Biochemist: A phenylalanine on one of the target's helices sits in the site, with a glutamate and a leucine about a turn away. The protein is a nuclear transport factor 2 family member from Echinicola, or possibly one domain of it.

Its sequence is: MNSAVNRLIFTLLMLAGFSFGLKAQEKEVSDETQIRSVIASLFEGMHERDEGLLKGAFAEEAVLQTIKQGPDGTSVETSRPREFVNELATVPAEMVLEEKILSMEIRQDGAMASVWAPYAFYINGDLSHCGVNSFQLVKKQEGWKVVYIIDTRRKKGC

The starting minibinder, 88 residues long, is: RISRRFLRMLRDFLGRVADDDDDEFADLVRWLTDGDFDDDEDARRERRRNRRRLIRLLRRLQRRDYRPYFYFMFDFLIDQLEEMEEEE

Structure prediction before any mutation:
């Protein structure tokens, strides 16, 4: 009789511990998954013109840059998230924008992540340009946020 | 063939970036709004002339670089207008 009671107690304790562990596991999403999700939300926000998704993807202090090649050589254009959102609002809604991320190379050190993401950009199904996005993300209390992005753009070699 | 959807999109875009001191800009926006798109020779000649004017205007706007992130939209608009030229 003591053996059956001990097995019942052990079984109930294991079930309780298992259930508690499942709840903790359900609340934890890997950093890689969260990083991929933030980047996906950024591009969904651009494609759908959703300011809420865009604001949610960026840190308040975020900086966006794009590299331009011109007759006088290489230059860098700089924007803040608000300016990016305002500029996006001036793009005709009939232009269907689609940035396809071809791959992501993610490196993480604690609360910081870097992502190297080659891309191809389409307007109304036609290839516009391609290049690479280089992201820096920071894990804040509310989750991972993009703090920096710089891109290249080219029409050849796509 | 000229797409009504494309012409409306172009009108709305140019209306948002309007420069009230640019008479050619205002004239082209008015034409996109009220222009005659009949299939007679005079209307076709006006469309060809104004298409060239629109391409020059879009290139001028692109050179001003007011869109550091979405400047490639000018390439798209210009390409659409040039496609219309090839069809005529």
């Amino acid at each position: 009789m003591n053996s059956a009671v001990n097995r019942l107690i052990f079984t109930l304790l294991m079930l309780a511990g298992f259930s508690f562990g499942l709840k903790a596991q359900e609340k934890e999403v890997s950093d890689e998954t969260q990083i991929r999700s933030v980047i996906a939300s950024l591009f969904e926000g651009m494609h759908e013109r959703d300011e809420g998704l865009l604001k949610g993807a960026f840190a308040e202090e975020a900086v966006l840059q794009t590299i331009k090649q011109g007759p006088d050589g290489t230059s860098v254009e700089t924007s803040r998230p608000r300016e990016f959102v305002n500029e996006l609002a001036t793009v005709p809604a009939e232009m269907v924008l689609e940035e396809k991320i071809l791959s992501m190379e993610i490196r993480q050190d604690g609360a910081m992540a870097s992502v190297w993401a080659p891309y191809a950009f389409y307007i109304n199904g036609d290839l516009s340009h391609c290049g690479v996005n280089s992201f820096q993300l920071v894990k804040k209390q509310e989750g991972w946020k993009v703090v920096y992005i710089i891109d290249t753009r080219r029409k050849k070699g796509c | 063939r000229i797409s009504r959807r494309f012409l409306r999109m172009l009108r709305d875009f140019l209306g948002r970036v309007a420069d009230d001191d640019d008479d050619e800009f205002a004239d082209l926006v008015r034409w996109l709004t009220d222009g005659d798109f009949d299939d007679d020779e005079d209307a076709r000649r006006e469309r060809r002339r104004n298409r060239r004017r629109l391409i020059r205007l879009l290139r001028r706007l692109q050179r001003r670089d007011y869109r550091p992130y979405f400047y490639f939209m000018f390439d798209f608009l210009i390409d659409q207008l040039e496609e219309m030229e090839e069809e005529e």

How does it approach the site?

Structural biologist: Binder helix 1 lies against the target's P92–M95 loop. A binder loop meets that phenylalanine, F84, and its neighbour E87, while helix 4 reaches target F121 and I123. All structures and effects on binding here are computed, not measured.

Biochemist: The first round makes D12→E and F70→Y in the binder. What happens?

Structural biologist: The modelled interface deteriorates sharply, and no reliable pose emerges. Binder F70 ordinarily rests against target M46, F84, E87, L88 and V91, a largely hydrophobic patch that may not accommodate a hydroxyl. E12 also retains the negative charge that D12 holds near target E94.

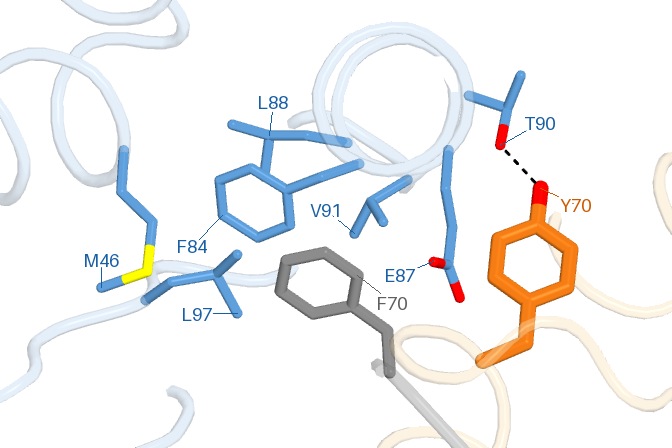
Binder F70→Y near target M46, F84 and L88, with the old side chain gray, the new one orange and target residues blue. In every panel, a dashed line is a polar contact in that particular model; the text counts only contacts that most of the models share.

Biochemist: What about M9→Q with F72→M?

Structural biologist: That is a much poorer predicted binder, with no dependable placement. In the baseline, the best design so far, M9 touches target P92, E94 and M95, and F72 fits against target F121, I123, H129 and R153. Flexible methionine may replace that flat ring badly, though either substitution could be responsible.

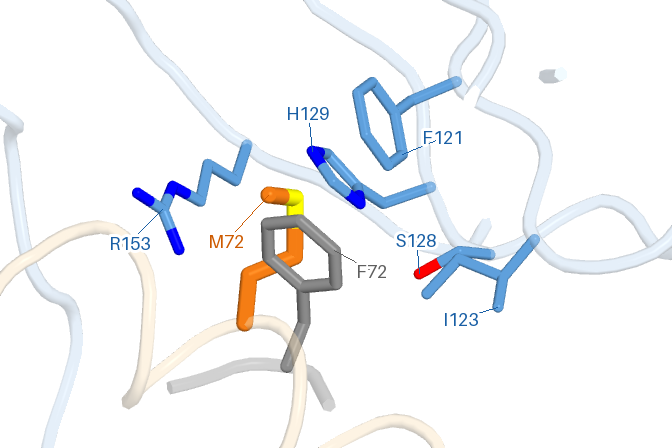
Binder F72→M beside target F121, I123, H129 and R153.

Biochemist: And R8→K with Y69→R?

Structural biologist: It is expected to be a weaker binder, and its pose is uncertain. R8 has no lasting target contact, but Y69 leans on target L64 and F84 while its backbone hydrogen-bonds to E87 and R153. An arginine there might be repelled by target R153.

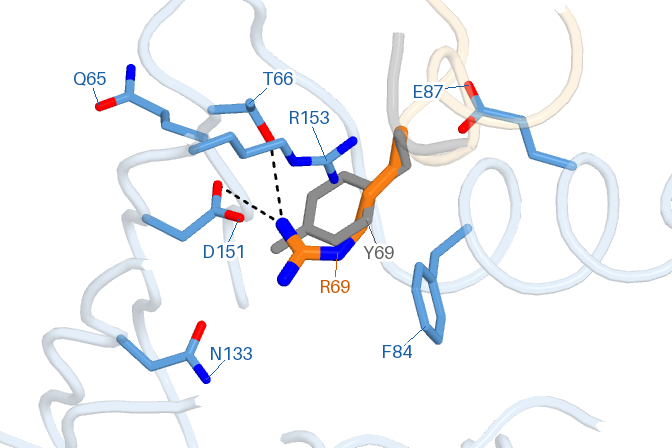
Binder Y69→R near target F84, E87 and R153.

Biochemist: How do F70→R and F76→G fare?

Structural biologist: The modelled interface deteriorates greatly, leaving no credible pose. Arginine brings charge to the hydrophobic patch, and glycine removes the ring lying on target M95, I123 and N124. Glycine may also loosen helix 4.

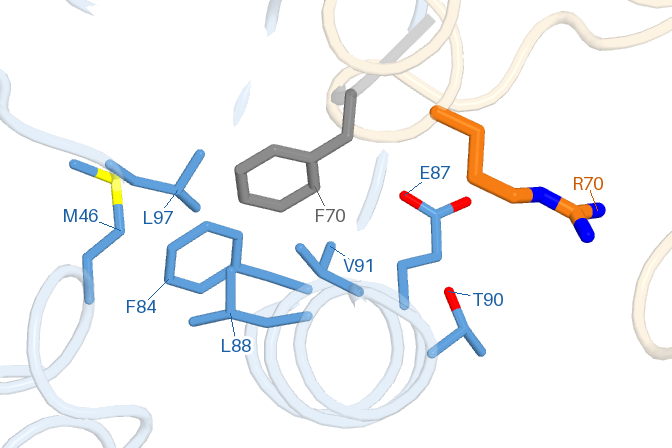
Binder F70→R among target M46, F84, L88 and V91.

Biochemist: Suppose we take P68→K and F70→Q.

Structural biologist: The result is a poorer predicted binder. The pose shifts: Q70 keeps the backbone hydrogen bond to target E87 and adds a bond to S79, but abandons the hydrophobic patch. Binder K68 only grazes target E83 and E87, whereas proline rested on E77. The new polar contact apparently cannot repay the lost packing.

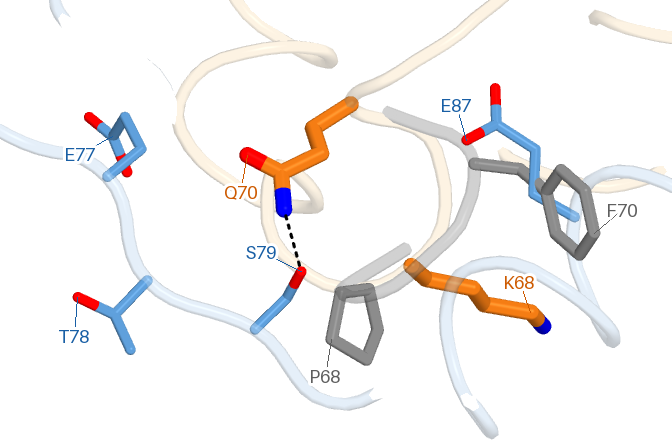
Binder F70→Q and P68→K near target E77, S79 and E87, with the old binder laid onto the new pose.

Biochemist: What do Y71→S and F76→Y do?

Structural biologist: The modelled interface improves, and both enter the baseline. Y76 still covers target M95 and I123 and now hydrogen-bonds to N124. S71 replaces packing against target K68 and R153 with a hydrogen bond to that lysine. Both hydroxyls find partners, so either could explain the gain.

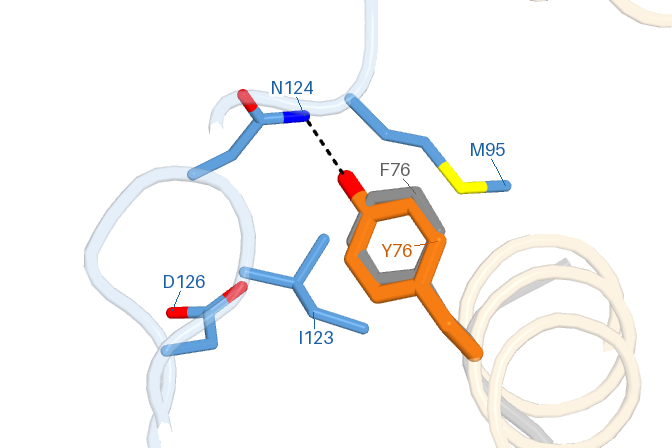
Binder F76→Y beside target M95, I123, N124 and D126.

Biochemist: Next come M9→Q and R67→G.

Structural biologist: This is a better predicted binder, so both are carried forward. Q9 stays against target M95, and its amide hydrogen-bonds to N124 and the E94 backbone. G67 gives up arginine's contact with target E87 and bond to T90, while binder D12 and R16 gain contacts around A89–P92. Since glutamine is acceptable here, F72→M becomes the likelier cause of the earlier loss, although the background differs.

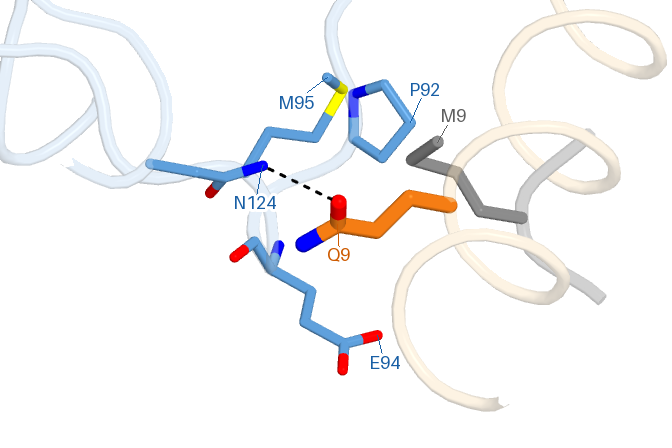
Binder M9→Q beside target P92, E94, M95 and N124.

Biochemist: What follows from Q9→L with F70→Y?

Structural biologist: We expect a far weaker binder, and the model cannot place it with confidence. Leucine cannot make glutamine's hydrogen bonds, and tyrosine again brings a hydroxyl to the patch around target F84. Their effects cannot be separated.

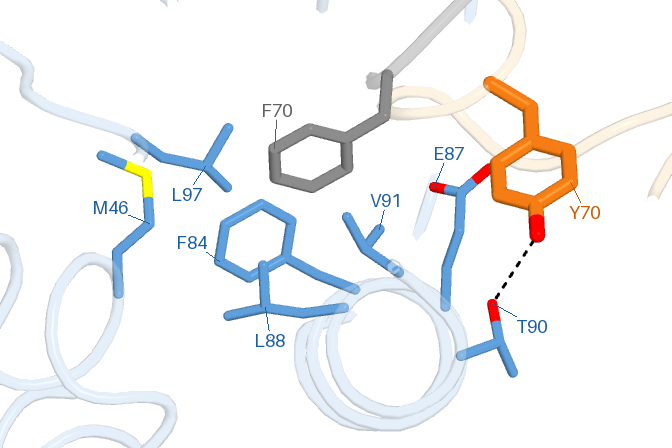
Binder F70→Y near target M46, F84, E87 and L88.

Biochemist: And R5→Q with D75→F?

Structural biologist: It is a poorer predicted binder. Before and after, position 5 merely brushes target E94, and position 75 target K155. Both substitutions remove a complementary charge, which may matter at a distance. Some packing disappears too, including binder F72 on target R153, but the contacts offer no clear cause.

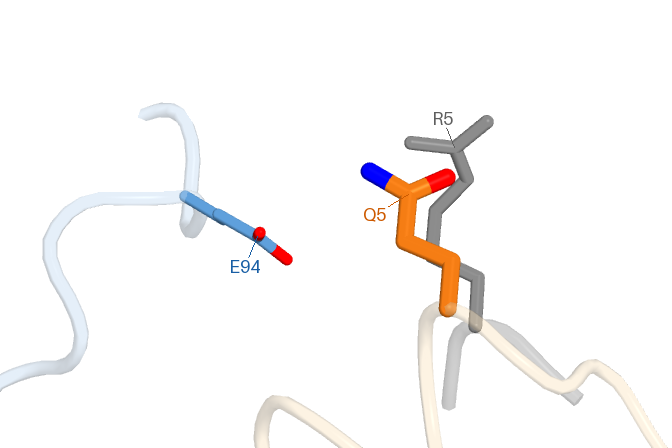
Binder R5→Q near target E94.

Biochemist: What about R8→V and Y76→H?

Structural biologist: The modelled interface deteriorates markedly. Valine loses the salt bridge that R8 makes to target E94 in this baseline. H76 touches target I123, D126 and S128 but loses M95 and the bond to N124. Binder Q9 also loses its hold on E94 and M95, suggesting that these contacts support one another.

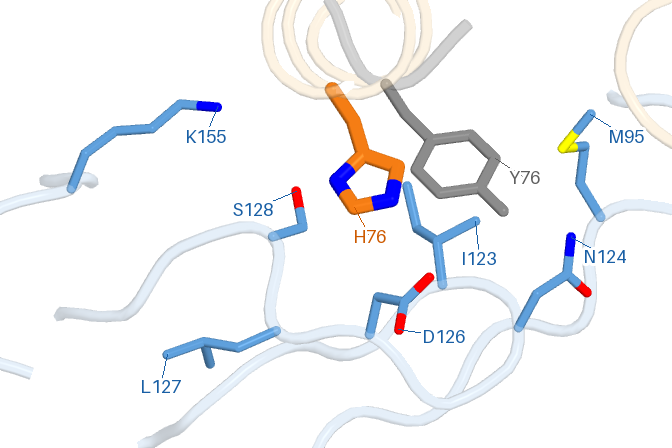
Binder Y76→H near target M95, I123, N124, D126 and S128.

Biochemist: How about D12→N with R16→K?

Structural biologist: The modelled interface is essentially unchanged, and the baseline stays. N12 remains on target P92 and adds a hydrogen bond to E94. K16 preserves arginine's bond to the target A89 backbone and contact with T90, but leaves P92. Small gains and losses may cancel.

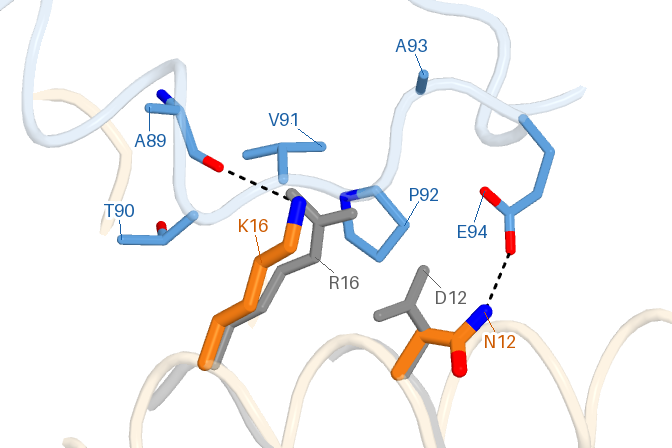
Binder R16→K and D12→N beside target A89, T90, P92 and E94.

Biochemist: What comes of Q9→R and Y69→M?

Structural biologist: It is expected to be a much weaker binder, without a trustworthy pose. Arginine may fit poorly where Q9 bonds to target E94 and N124. Methionine removes a ring that now touches target L64, Q65, S79 and F84, but the pair cannot show whether that ring matters.

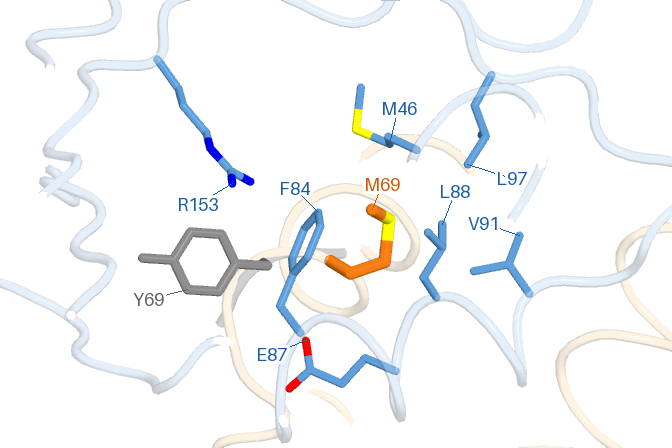
Binder Y69→M near target F84, E87 and R153.

Biochemist: And R16→N with Y69→A?

Structural biologist: The modelled interface improves, making this the new baseline. N16 hydrogen-bonds to the backbone of target T90 instead of A89. A69 retains the F84 contact and both backbone bonds, to target E87 and R153, so the tyrosine ring looks dispensable. Binder Y66 gains contacts with target E87, and P68 with S79. The smaller residue may let the loop settle, though N16 could share the credit.

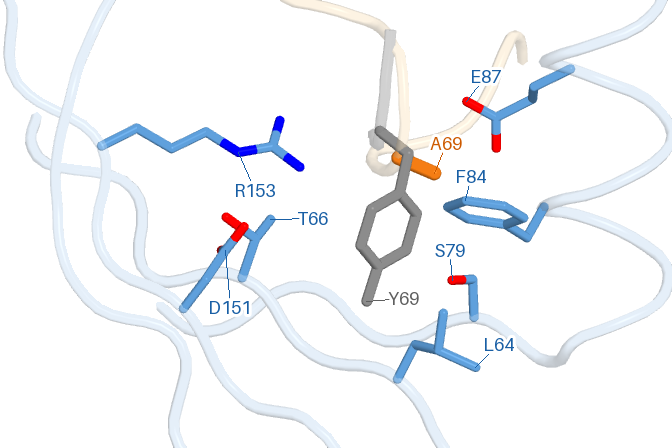
Binder Y69→A near target S79, F84, E87 and R153.

Biochemist: What happens with F13→W and F70→Y?

Structural biologist: That gives a far poorer predicted binder. The pose moves, and Y70 lies on target E87 and T90, away from M46, F84 and L88. W13 hydrogen-bonds to target T90 but loses P92, and binder Q9 loses both hydrogen bonds. Tyrosine at 70 has now accompanied a large loss with three different partners, which implicates it without isolating it.

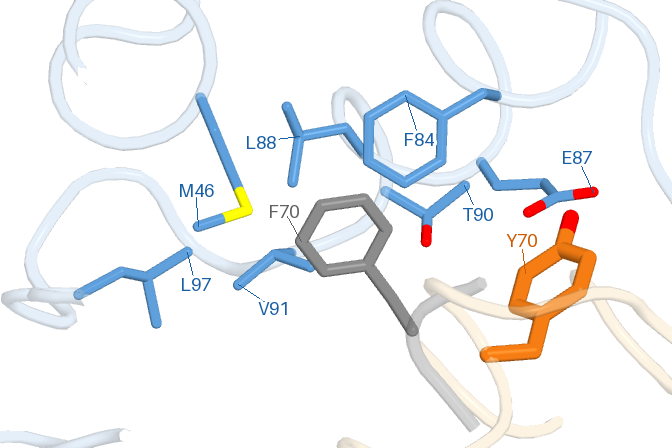
Binder F70→Y near target M46, F84, E87, L88 and T90.

Biochemist: And Y66→T with A69→K?

Structural biologist: This is expected to be a weaker binder. Threonine forfeits Y66's packing and hydrogen bonds with target E87 and T90. K69 keeps the backbone bonds and forms a salt bridge with target D151, but sits near positively charged R153. The lost ring, the repulsion or both may outweigh that bridge.

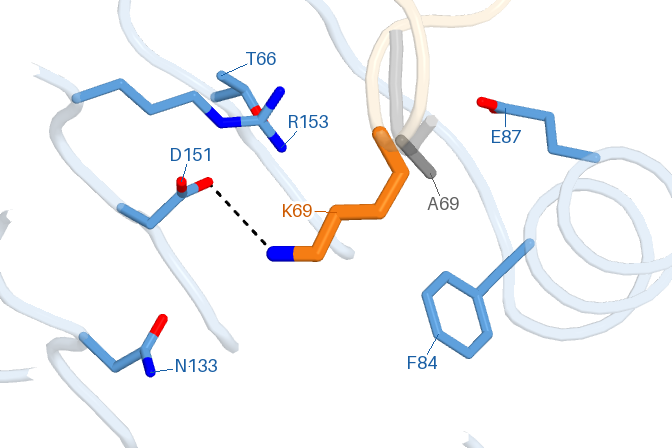
Binder A69→K near target F84, D151 and R153.

Biochemist: Which design comes out best overall?

Structural biologist: The one carrying M9→Q, R16→N, R67→G, Y69→A, Y71→S and F76→Y. It is a far better predicted binder than the start, with a confidently modelled interface.

Its sequence is: RISRRFLRQLRDFLGNVADDDDDEFADLVRWLTDGDFDDDEDARRERRRNRRRLIRLLRRLQRRDYGPAFSFMFDYLIDQLEEMEEEE

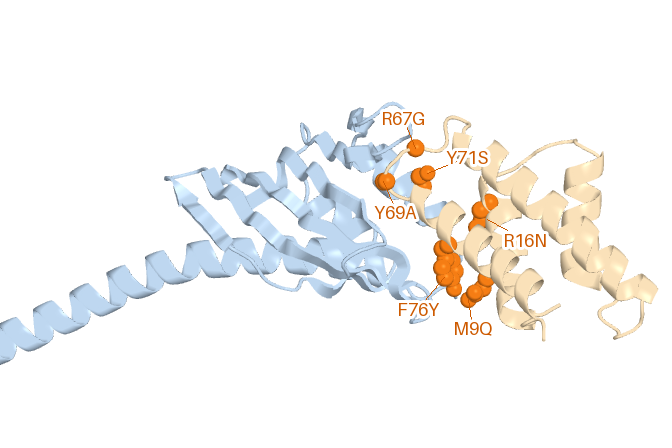
The final complex, with the target pale blue, the binder pale orange and side chains that differ from the start as orange spheres.

Biochemist: So what does this target want from a binder?

Structural biologist: The predictions favor a hydrophobic centre with well-placed hydrogen bonds around it. Binder F70 fills the patch at target M46, F84 and L88, F72 lies against F121, I123 and H129, and M73 covers V91 and M95. Binder Y76 and Q9 both touch target M95 and bond to N124, so those positions suit side chains that combine packing with a polar tip.

In the binder loop, the models favor a small residue at 69, backbone bonds to target E87 and R153, and tyrosine at 66. On helix 1, F13 and N16 engage target T90.

Since every substitution comes paired, the cautions are inferences: avoid polar or charged groups at binder position 70, even tyrosine's hydroxyl, avoid positive charge at 69, and avoid giving up the six-membered rings at 72 and 76.